Questions and answers on a small binder for NADH-quinone oxidoreductase

The target is NADH-quinone oxidoreductase from Candidatus Bipolaricaulota bacterium, possibly one domain of it.

Target sequence: MKSSTFREELSGRFGWKLGETEEKETRLYITPNPEIFEDLVEVIYEENRGRLATISCLDEEETFRLLYHFALDEHEIMVTIKLPLEKDDNPSTKTIARKIPGAEWIEREIREMFGIDFEDHPAKKRLLKAESLDDEDYPFRKNFEVEDLGGE

Starting binder sequence: SEEAERRFREELMALREELEELLEESGDGGVYVRIYPNPDGKYSLLILVSVKPELVEEVEEIIDKMVDALNDYRKSQ

Structure prediction before any mutation:
Amino acid sequence: MKSSTFREELSGRFGWKLGETEEKETRLYITPNPEIFEDLVEVIYEENRGRLATISCLDEEETFRLLYHFALDEHEIMVTIKLPLEKDDNPSTKTIARKIPGAEWIEREIREMFGIDFEDHPAKKRLLKAESLDDEDYPFRKNFEVEDLGGE
Amino acid sequence: SEEAERRFREELMALREELEELLEESGDGGVYVRIYPNPDGKYSLLILVSVKPELVEEVEEIIDKMVDALNDYRKSQ
Repeated sequence: MKSSTFREELSGRFGWKLGETEEKETRLYITPNPEIFEDLVEVIYEENRGRLATISCLDEEETFRLLYHFALDEHEIMVTIKLPLEKDDNPSTKTIARKIPGAEWIEREIREMFGIDFEDHPAKKRLLKAESLDDEDYPFRKNFEVEDLGGE
Repeated sequence: SEEAERRFREELMALREELEELLEESGDGGVYVRIYPNPDGKYSLLILVSVKPELVEEVEEIIDKMVDALNDYRKSQ
């Protein structure tokens, strides 16, 4: 499997802290020990030129599950980092938006919809961009196609 | 391109419908799928799902297909 080579590399780097993994031919799923999450993202994004496709989130009754989807074009695989979060008082994890600016908007939306805190989120750093979006021409406002996708 | 964008949107709509049918059969759950145009002219995708634990794997498979559709669209640009 194309995913096996990269999983083995990650296992060599992180050992048991890489956590539970699942492999398909061109997909690797990782549920890491939370303490290595930021380092794992660094390896995928910076060292292996991973592109963040998106972040999705599941509400599974007792937990949330964040899914970070990365495309690794040179490895020809998709890597999904799974972070389960207990629905305790303050579900939280570290932001990846300081490393990956494209994550900023996605993390904001997830926070708004599920109340998950993304620690150290660069909201202040993006005020000028958000201020521009608040003016007359909000780039996401006219292109939300709720009826097209049937979003709720 | 306009054609690639149309195919992407149509594929997402079909996958969203598949996800809704799966969750409706369970009698519980919810789906929130949105696309957002970025200033660079590409799209951001948001996928949020409320799901019973026994359906998580099937939901993740559909989410993977949505992510593939986004990735394919981005590579065609």

Every structure and every change in binding described here is computed by a prediction model; nothing is measured in the lab.

Q: The starting binder is the first parent. With isoleucine 47 to histidine and serine 50 to arginine on strand 2, and isoleucine 63 to tyrosine on helix 2, is binding to the target tightened or loosened?

A: Loosened, by the look of it, and the predicted loss is large, so the parent stays. Yet the contacts look fuller. His47 keeps the backbone pairing with target Cys57 and adds a hydrogen bond to Ser56, Arg50 now rests on Asp59, and Tyr63 lies against Ser56, Leu58 and Leu67. These contacts don't explain the result, though the whole pose also moves.

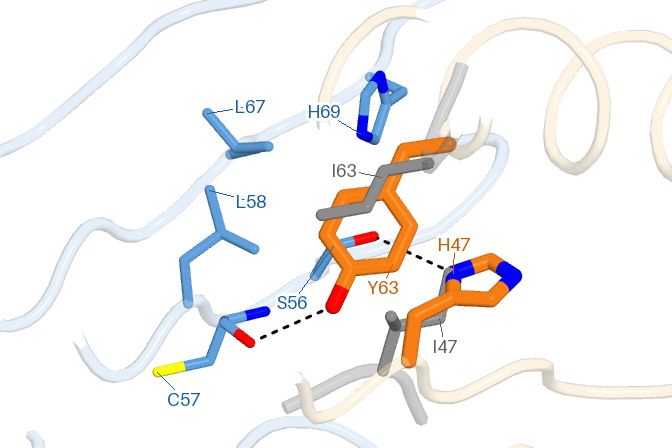
Isoleucine 63 to tyrosine and isoleucine 47 to histidine, with the old side chains in gray, the new ones in orange and target residues Ser56, Cys57, Leu58, Leu67 and His69 in blue. Only one of the repeated predictions is pictured each time, with dashes for its possible hydrogen bonds; the discussion ignores those that don't recur across predictions.

Q: Do tyrosine 36 to phenylalanine on strand 1, leucine 48 to phenylalanine on strand 2 and aspartate 68 to tyrosine on helix 2 do anything to binding at all?

A: Yes, they are predicted to weaken it, and the parent is kept. Phe36 meets target Trp105, and Phe48 holds Leu48's neighbors Cys57, Met113 and Phe114 while adding Ile110. Asp68 had a salt bridge with Arg27; Tyr68 only leans on that arginine and on Met78, and hydrogen-bonds to Thr26. The lost charge pair may be part of the cost.

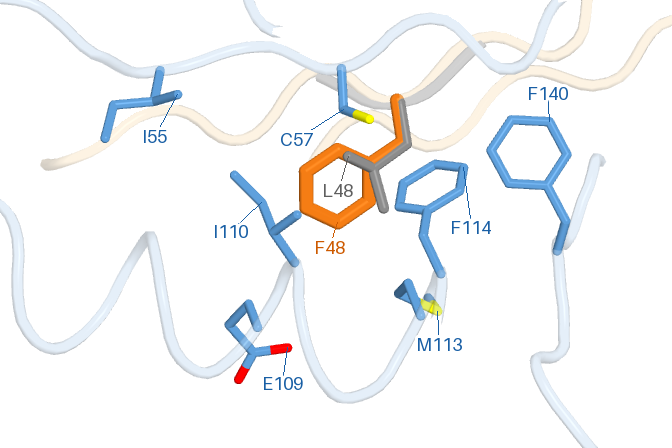
Leucine 48 to phenylalanine, near target residues Cys57, Ile110, Met113 and Phe114.

Q: Would you expect leucine 48 to glutamate on strand 2, with glutamate 60 to aspartate and aspartate 68 to glutamate on helix 2, to loosen this binder's hold on the target?

A: Yes, it loosens greatly in the prediction, and the parent stands. The model finds no placement it trusts, so no new contacts can be read. In the parent, Leu48 sits among target Cys57, Met113 and Phe114, Glu60 pairs with Arg65 and Lys82, and Asp68 pairs with Arg27. A charged glutamate probably suits the greasy surroundings of position 48 badly, while the other two mutations at least preserve charge.

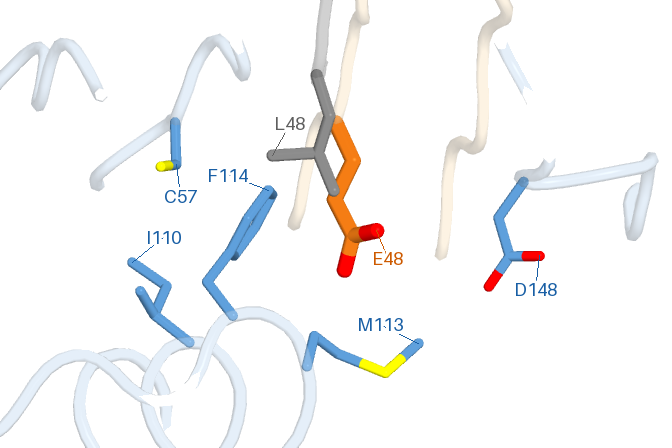
Leucine 48 to glutamate, near target residues Cys57, Ile110, Met113 and Phe114.

Q: With arginine 9 to lysine on helix 1, proline 37 to phenylalanine on strand 1 and valine 49 to serine on strand 2, is binding to the target tightened or loosened?

A: Loosened, by the look of the prediction, so the parent is unchanged. Arg9 only grazes target Leu149 and Lys9 misses it; position 37 has no lasting contact before or after. Ser49 keeps the backbone hydrogen bonds with Cys57 and Asp59 but loses Val49's contact with Leu58. Serine is smaller and more polar than valine, a plausible reason for some of the loss.

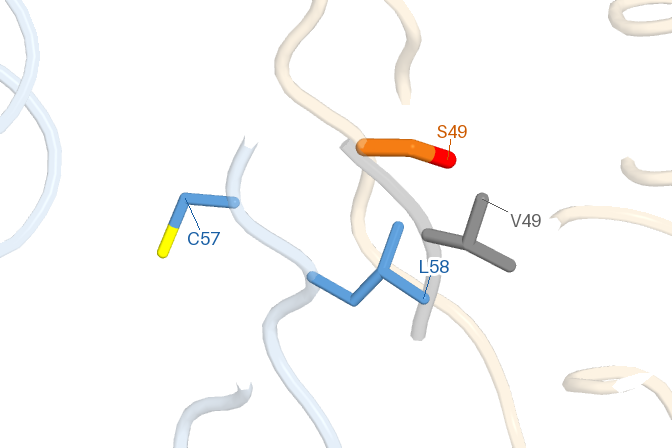
Valine 49 to serine, near target residues Cys57 and Leu58.

Q: Do tyrosine 32 to methionine on strand 1, valine 51 to histidine in the loop after strand 2 and valine 56 to threonine on helix 2 do anything to binding at all?

A: Yes, together they are predicted to strengthen it, and this variant becomes the parent. Tyr32's contact with target Met113 disappears, and Met32 finds no steady partner. His51 keeps the backbone pairing with Asp59 and reaches Leu58 and Glu60. Thr56 hydrogen-bonds to Glu60 and also touches Arg65, where Val56 only touched Glu60. Polar side chains may suit this charged patch better than valine, though the three mutations are not separated.

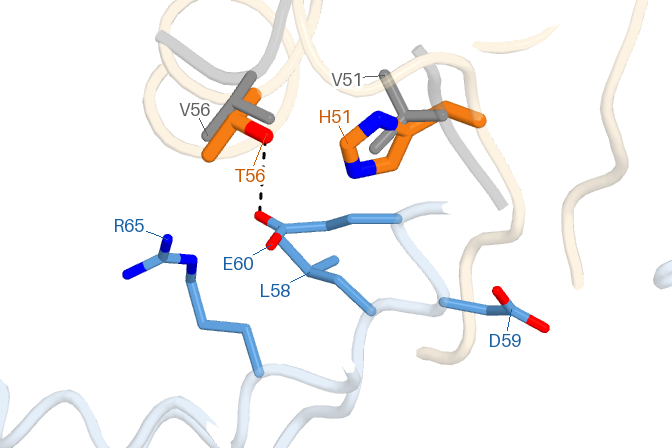
Valine 51 to histidine and valine 56 to threonine, near target residues Leu58, Asp59, Glu60 and Arg65.

Q: Would you expect arginine 34 to lysine on strand 1, leucine 48 to valine on strand 2 and leucine 70 to valine on helix 2 to loosen this binder's hold on the target?

A: Yes, it loosens in the prediction, and the parent from the previous question remains. Lys34 gains a salt bridge with target Glu109. Val48 still meets Met113 and Phe114 but not Cys57, and Val70 loses a faint touch on Ala53. As the pose moves, Thr56 gives up its contacts with Glu60 and Arg65. Valine is smaller than leucine, so thinner nonpolar cover may contribute.

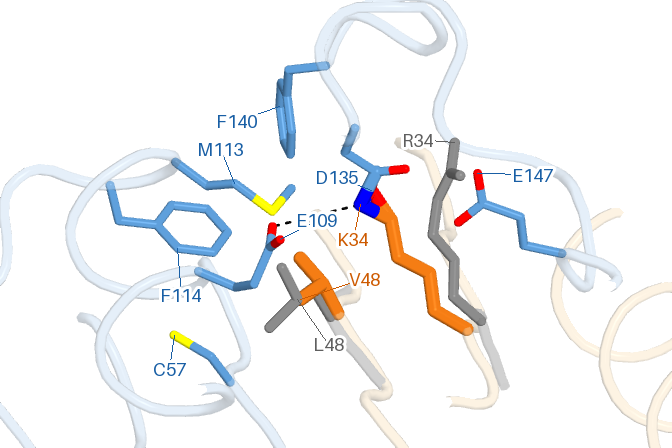
Arginine 34 to lysine and leucine 48 to valine, with the old binder laid onto the new pose, near target residues Cys57, Glu109, Met113 and Phe114.

Q: With arginine 34 to lysine on strand 1, serine 50 to arginine on strand 2 and valine 67 to alanine on helix 2, is binding to the target tightened or loosened?

A: Tightened, by the look of the prediction, and this variant becomes the parent. Lys34 pairs with target Glu109, and Arg50 pairs with Asp59, which Ser50 merely grazed. Ala67 still meets His69. In the moved pose, Tyr36 rests on Ile106, Asn38 hydrogen-bonds to the backbone of Leu52, and Asp40 hydrogen-bonds to Tyr45. The two new opposite-charge pairs probably help, but neither Lys34 nor Arg50 guarantees a gain, since each also appears in a weaker variant above.

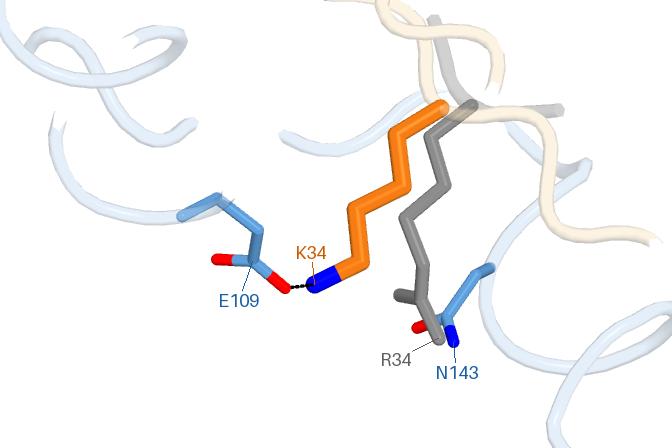
Arginine 34 to lysine, with the old binder laid onto the new pose, near target residues Glu109 and Asn143.

Q: Do valine 31 to arginine on strand 1, and valine 59 to threonine and lysine 75 to methionine on helix 2, do anything to binding at all?

A: Yes, they are predicted to weaken it greatly, so the parent stays. Arg31 gains a salt bridge with target Asp134, Thr59 still touches Leu58, and Met75 only skims Arg51 and Asp73. Meanwhile the pose moves, and the strand 1 side loses Tyr36 against Ile106, Asn38 to Leu52 and Asp40 to Tyr45. One new charge pair apparently doesn't repay those losses.

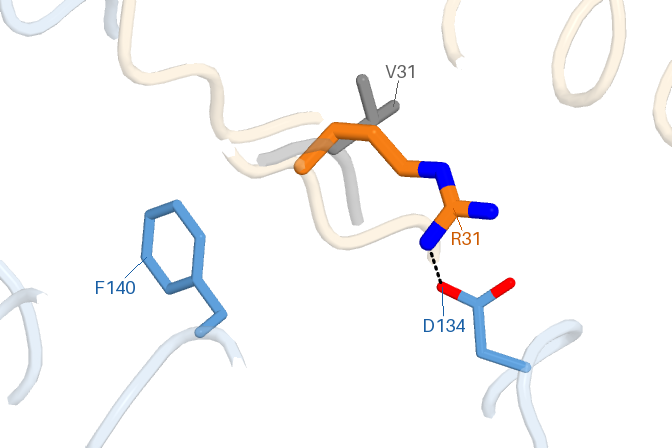
Valine 31 to arginine, near target residues Asp134 and Phe140.

Q: Would you expect leucine 46 to phenylalanine and isoleucine 47 to tryptophan on strand 2, with lysine 75 to arginine on helix 2, to loosen this binder's hold on the target?

A: Yes, it loosens greatly in the prediction, and the parent holds. Phe46 keeps target Ile106 and Glu109 but drops Ile110. Trp47 keeps Thr54 and hydrogen-bonds to Ser56, yet the backbone pairing with Ile55 is gone. Arg75 sits near Arg51, a like charge. The larger aromatic side chains may simply be too big for this strand's surroundings.

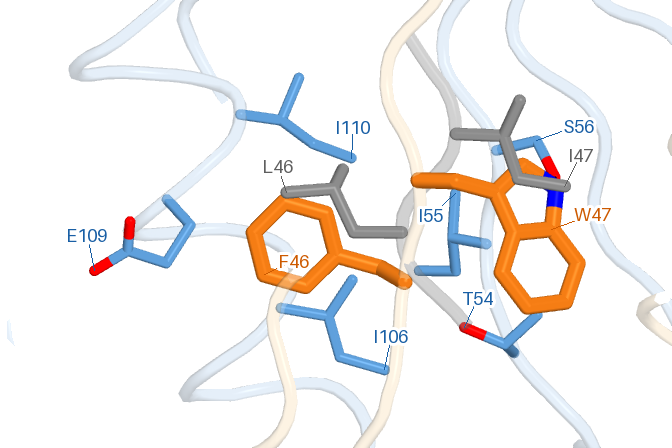
Isoleucine 47 to tryptophan and leucine 46 to phenylalanine, near target residues Thr54, Ile55, Ser56, Ile106, Glu109 and Ile110.

Q: With glutamate 5 to tyrosine on helix 1, and alanine 67 to glutamate and lysine 75 to methionine on helix 2, is binding to the target tightened or loosened?

A: Loosened, by the look of the prediction, and the parent is kept. Position 5 touches nothing either way, and Met75 loses Lys75's faint touch on target Asp73. Glu67 actually gains, keeping His69 and adding Met78 and a hydrogen bond to Thr54. The local contacts therefore don't explain the loss, although Asn38 and Asp40 again lose their hydrogen bonds to Leu52 and Tyr45.

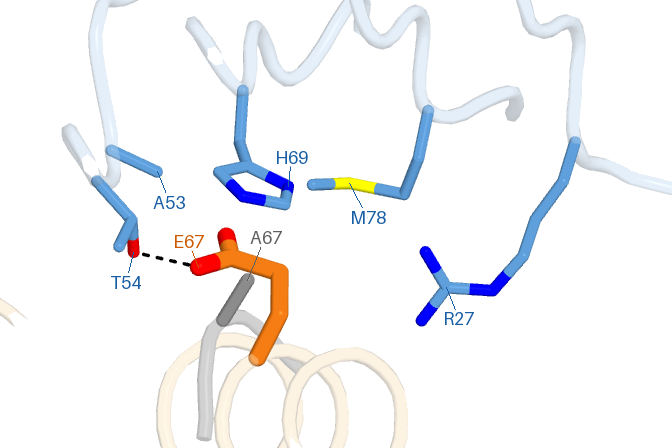
Alanine 67 to glutamate, near target residues Thr54, His69 and Met78.

Q: Do leucine 45 to alanine, leucine 46 to methionine and arginine 50 to leucine, all on strand 2, do anything to binding at all?

A: Yes, they are predicted to weaken it, and the parent remains. Leu45 pairs through its backbone with target Ala53 and Ile55 and rests on Thr54; Ala45 keeps only a backbone hydrogen bond to Thr54. Met46 loses Ile110, and Leu50 touches Asp59 and Phe140 without the salt bridge. A smaller side chain at 45 and a lost charge at 50 both plausibly cost something.

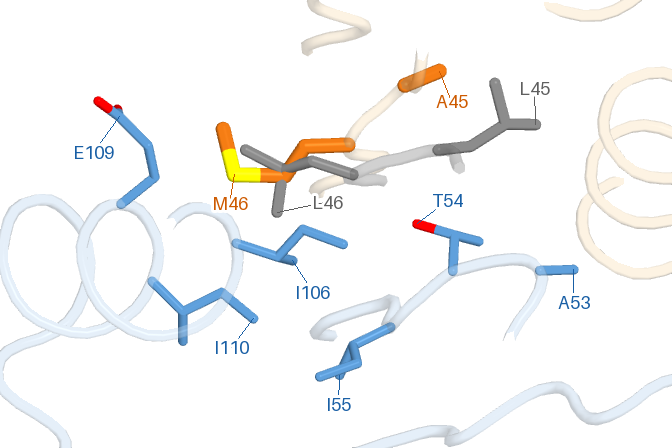
Leucine 46 to methionine and leucine 45 to alanine, near target residues Ala53, Thr54, Ile55, Ile106, Glu109 and Ile110.

Q: Would you expect isoleucine 47 to valine on strand 2, with glutamate 60 to aspartate and aspartate 64 to leucine on helix 2, to loosen this binder's hold on the target?

A: Yes, it loosens greatly in the prediction, so the parent stays. Val47 loses target Thr54, Ser56 and the backbone pairing with Ile55. Asp60, a shorter acid, keeps Lys82 but not Arg65. Leu64 still lies against Arg27, Tyr29 and His69, but it has no charge to pair with Arg27 and loses the hydrogen bonds to the other two. Fewer polar and charged links likely matter here.

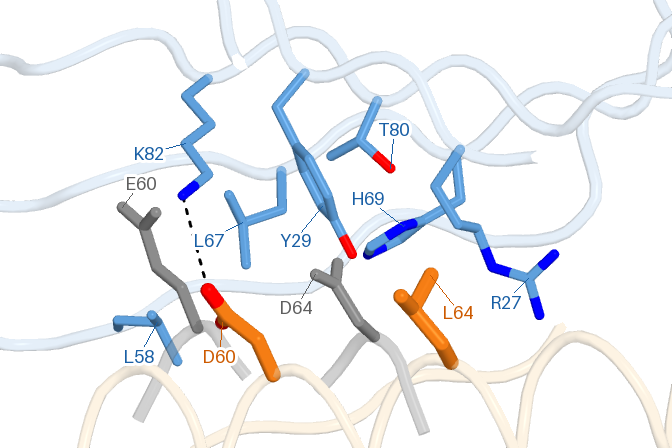
Aspartate 64 to leucine and glutamate 60 to aspartate, near target residues Arg27, Tyr29, Leu67, His69 and Lys82.

Q: With arginine 16 to lysine on helix 1, asparagine 38 to glutamine on strand 1 and arginine 74 to asparagine on helix 2, is binding to the target tightened or loosened?

A: Seemingly neither; the prediction is about level, and the parent is not replaced. Position 16 has no steady contact before or after. Gln38 swaps the backbone of target Leu52 for that of Gly102. Asn74 gives up a salt bridge with Asp73 but also the like charge near Arg51, and those two effects may roughly cancel.

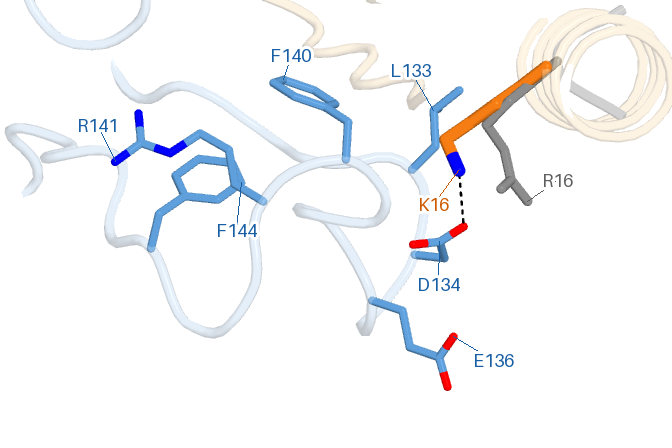
Arginine 16 to lysine, near target residues Asp134, Glu136, Phe140 and Arg141.

Q: Do proline 37 to lysine on strand 1, lysine 52 to histidine in the loop and leucine 70 to tryptophan on helix 2 do anything to binding at all?

A: Yes, they are predicted to weaken it, and the parent is retained. Lys37 loses a faint touch on target Asp148. His52 gains a hydrogen bond to Glu61, and Trp70 adds one to the backbone of Ala53 while still resting on it. Those gains don't explain a loss; the moved pose does again lack the Asn38 and Asp40 hydrogen bonds.

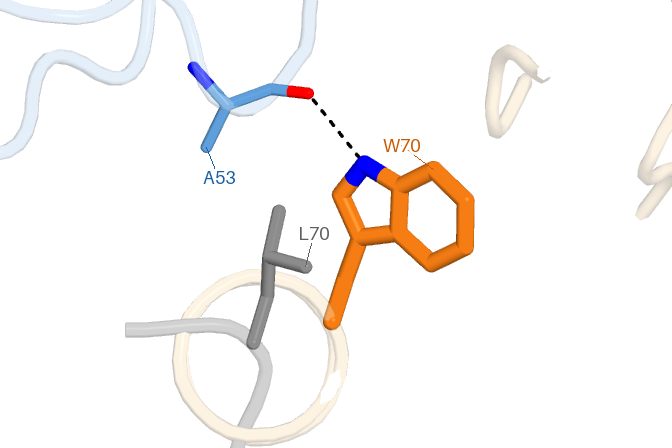
Leucine 70 to tryptophan, near target residue Ala53.

Q: Would you expect valine 33 to serine on strand 1, isoleucine 47 to threonine on strand 2 and aspartate 64 to tryptophan on helix 2 to loosen this binder's hold on the target?

A: Yes, it loosens greatly in the prediction, and the parent stands. Position 33 touches nothing steadily. Thr47 loses target Thr54, Ser56 and the backbone pairing with Ile55. Trp64 rests on Arg27, Tyr29 and Met78, but the salt bridge with Arg27 is gone. Swapping an acid for an uncharged aromatic beside an arginine is a likely part of the cost.

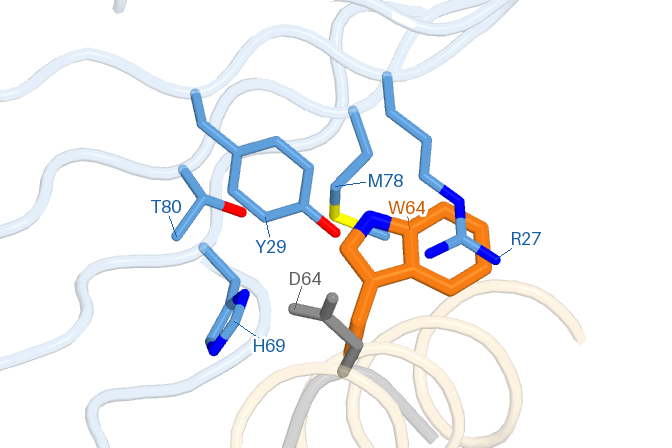
Aspartate 64 to tryptophan in the variant with valine 33 to serine and isoleucine 47 to threonine, near target residues Arg27, Tyr29, His69 and Met78.

Q: With lysine 34 to arginine on strand 1, and aspartate 64 to tryptophan and leucine 70 to phenylalanine on helix 2, is binding to the target tightened or loosened?

A: Loosened, by the look of the prediction, so the parent is unchanged. Arg34 keeps the salt bridge with target Glu109 and touches Asn143, and Phe70 still rests on Ala53. Trp64 again contacts Arg27, Tyr29 and Met78 without the salt bridge. That missing charge pair is the clearest local loss, though the mutations come together.

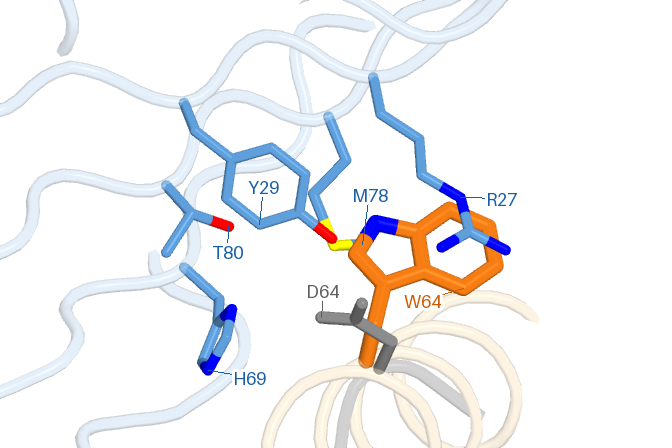
Aspartate 64 to tryptophan in the variant with lysine 34 to arginine and leucine 70 to phenylalanine, near target residues Arg27, Tyr29, His69 and Met78.

The best design overall is the last parent, which carries Met32, Lys34, Arg50, His51, Thr56 and Ala67 and is predicted to bind better than the starting binder.

Final binder sequence: SEEAERRFREELMALREELEELLEESGDGGVMVKIYPNPDGKYSLLILVRHKPELTEEVEEIIDKMADALNDYRKSQ

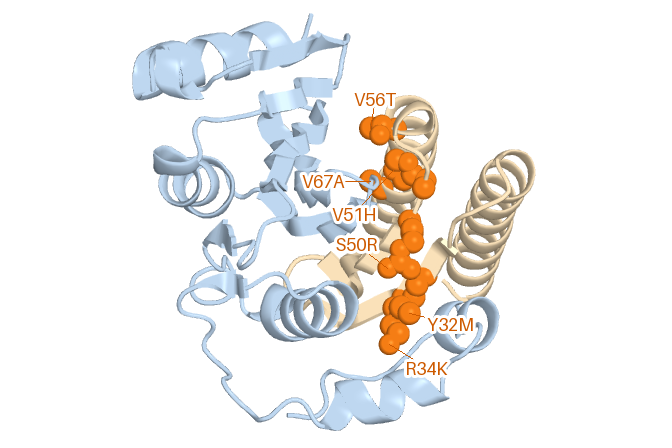
The whole final complex, with the target in pale blue, the binder in pale orange and the side chains that differ from the start as orange spheres.

What does this target want from a binder? The predictions favor a strand 2 that pairs along the target's strand from Ala53 to Asp59, with nonpolar side chains at 45 to 49. Leu48 suits the greasy patch of Cys57, Met113 and Phe114; phenylalanine, valine and glutamate there all came with losses, the glutamate variant's being large. Ile47 looks equally worth keeping, since histidine, tryptophan, valine and threonine all appeared in much weaker variants. Around these, charge matters: an acid at 64 facing Arg27, Glu60 facing Arg65 and Lys82, and a basic residue at 34 and 50 facing Glu109 and Asp59. Polar side chains at 51 and 56 fit beside Glu60. Positions 38 and 74 seem more forgiving.

The things to avoid are a charge in the greasy patch, a leucine or tryptophan in place of Asp64, and mutations that shift the pose and cost the Asn38 and Asp40 hydrogen bonds, although the level variant shows that losing some of these need not hurt. Because mutations were always made in threes, each of these lessons is a leaning of the predictions, not a proven effect of one residue.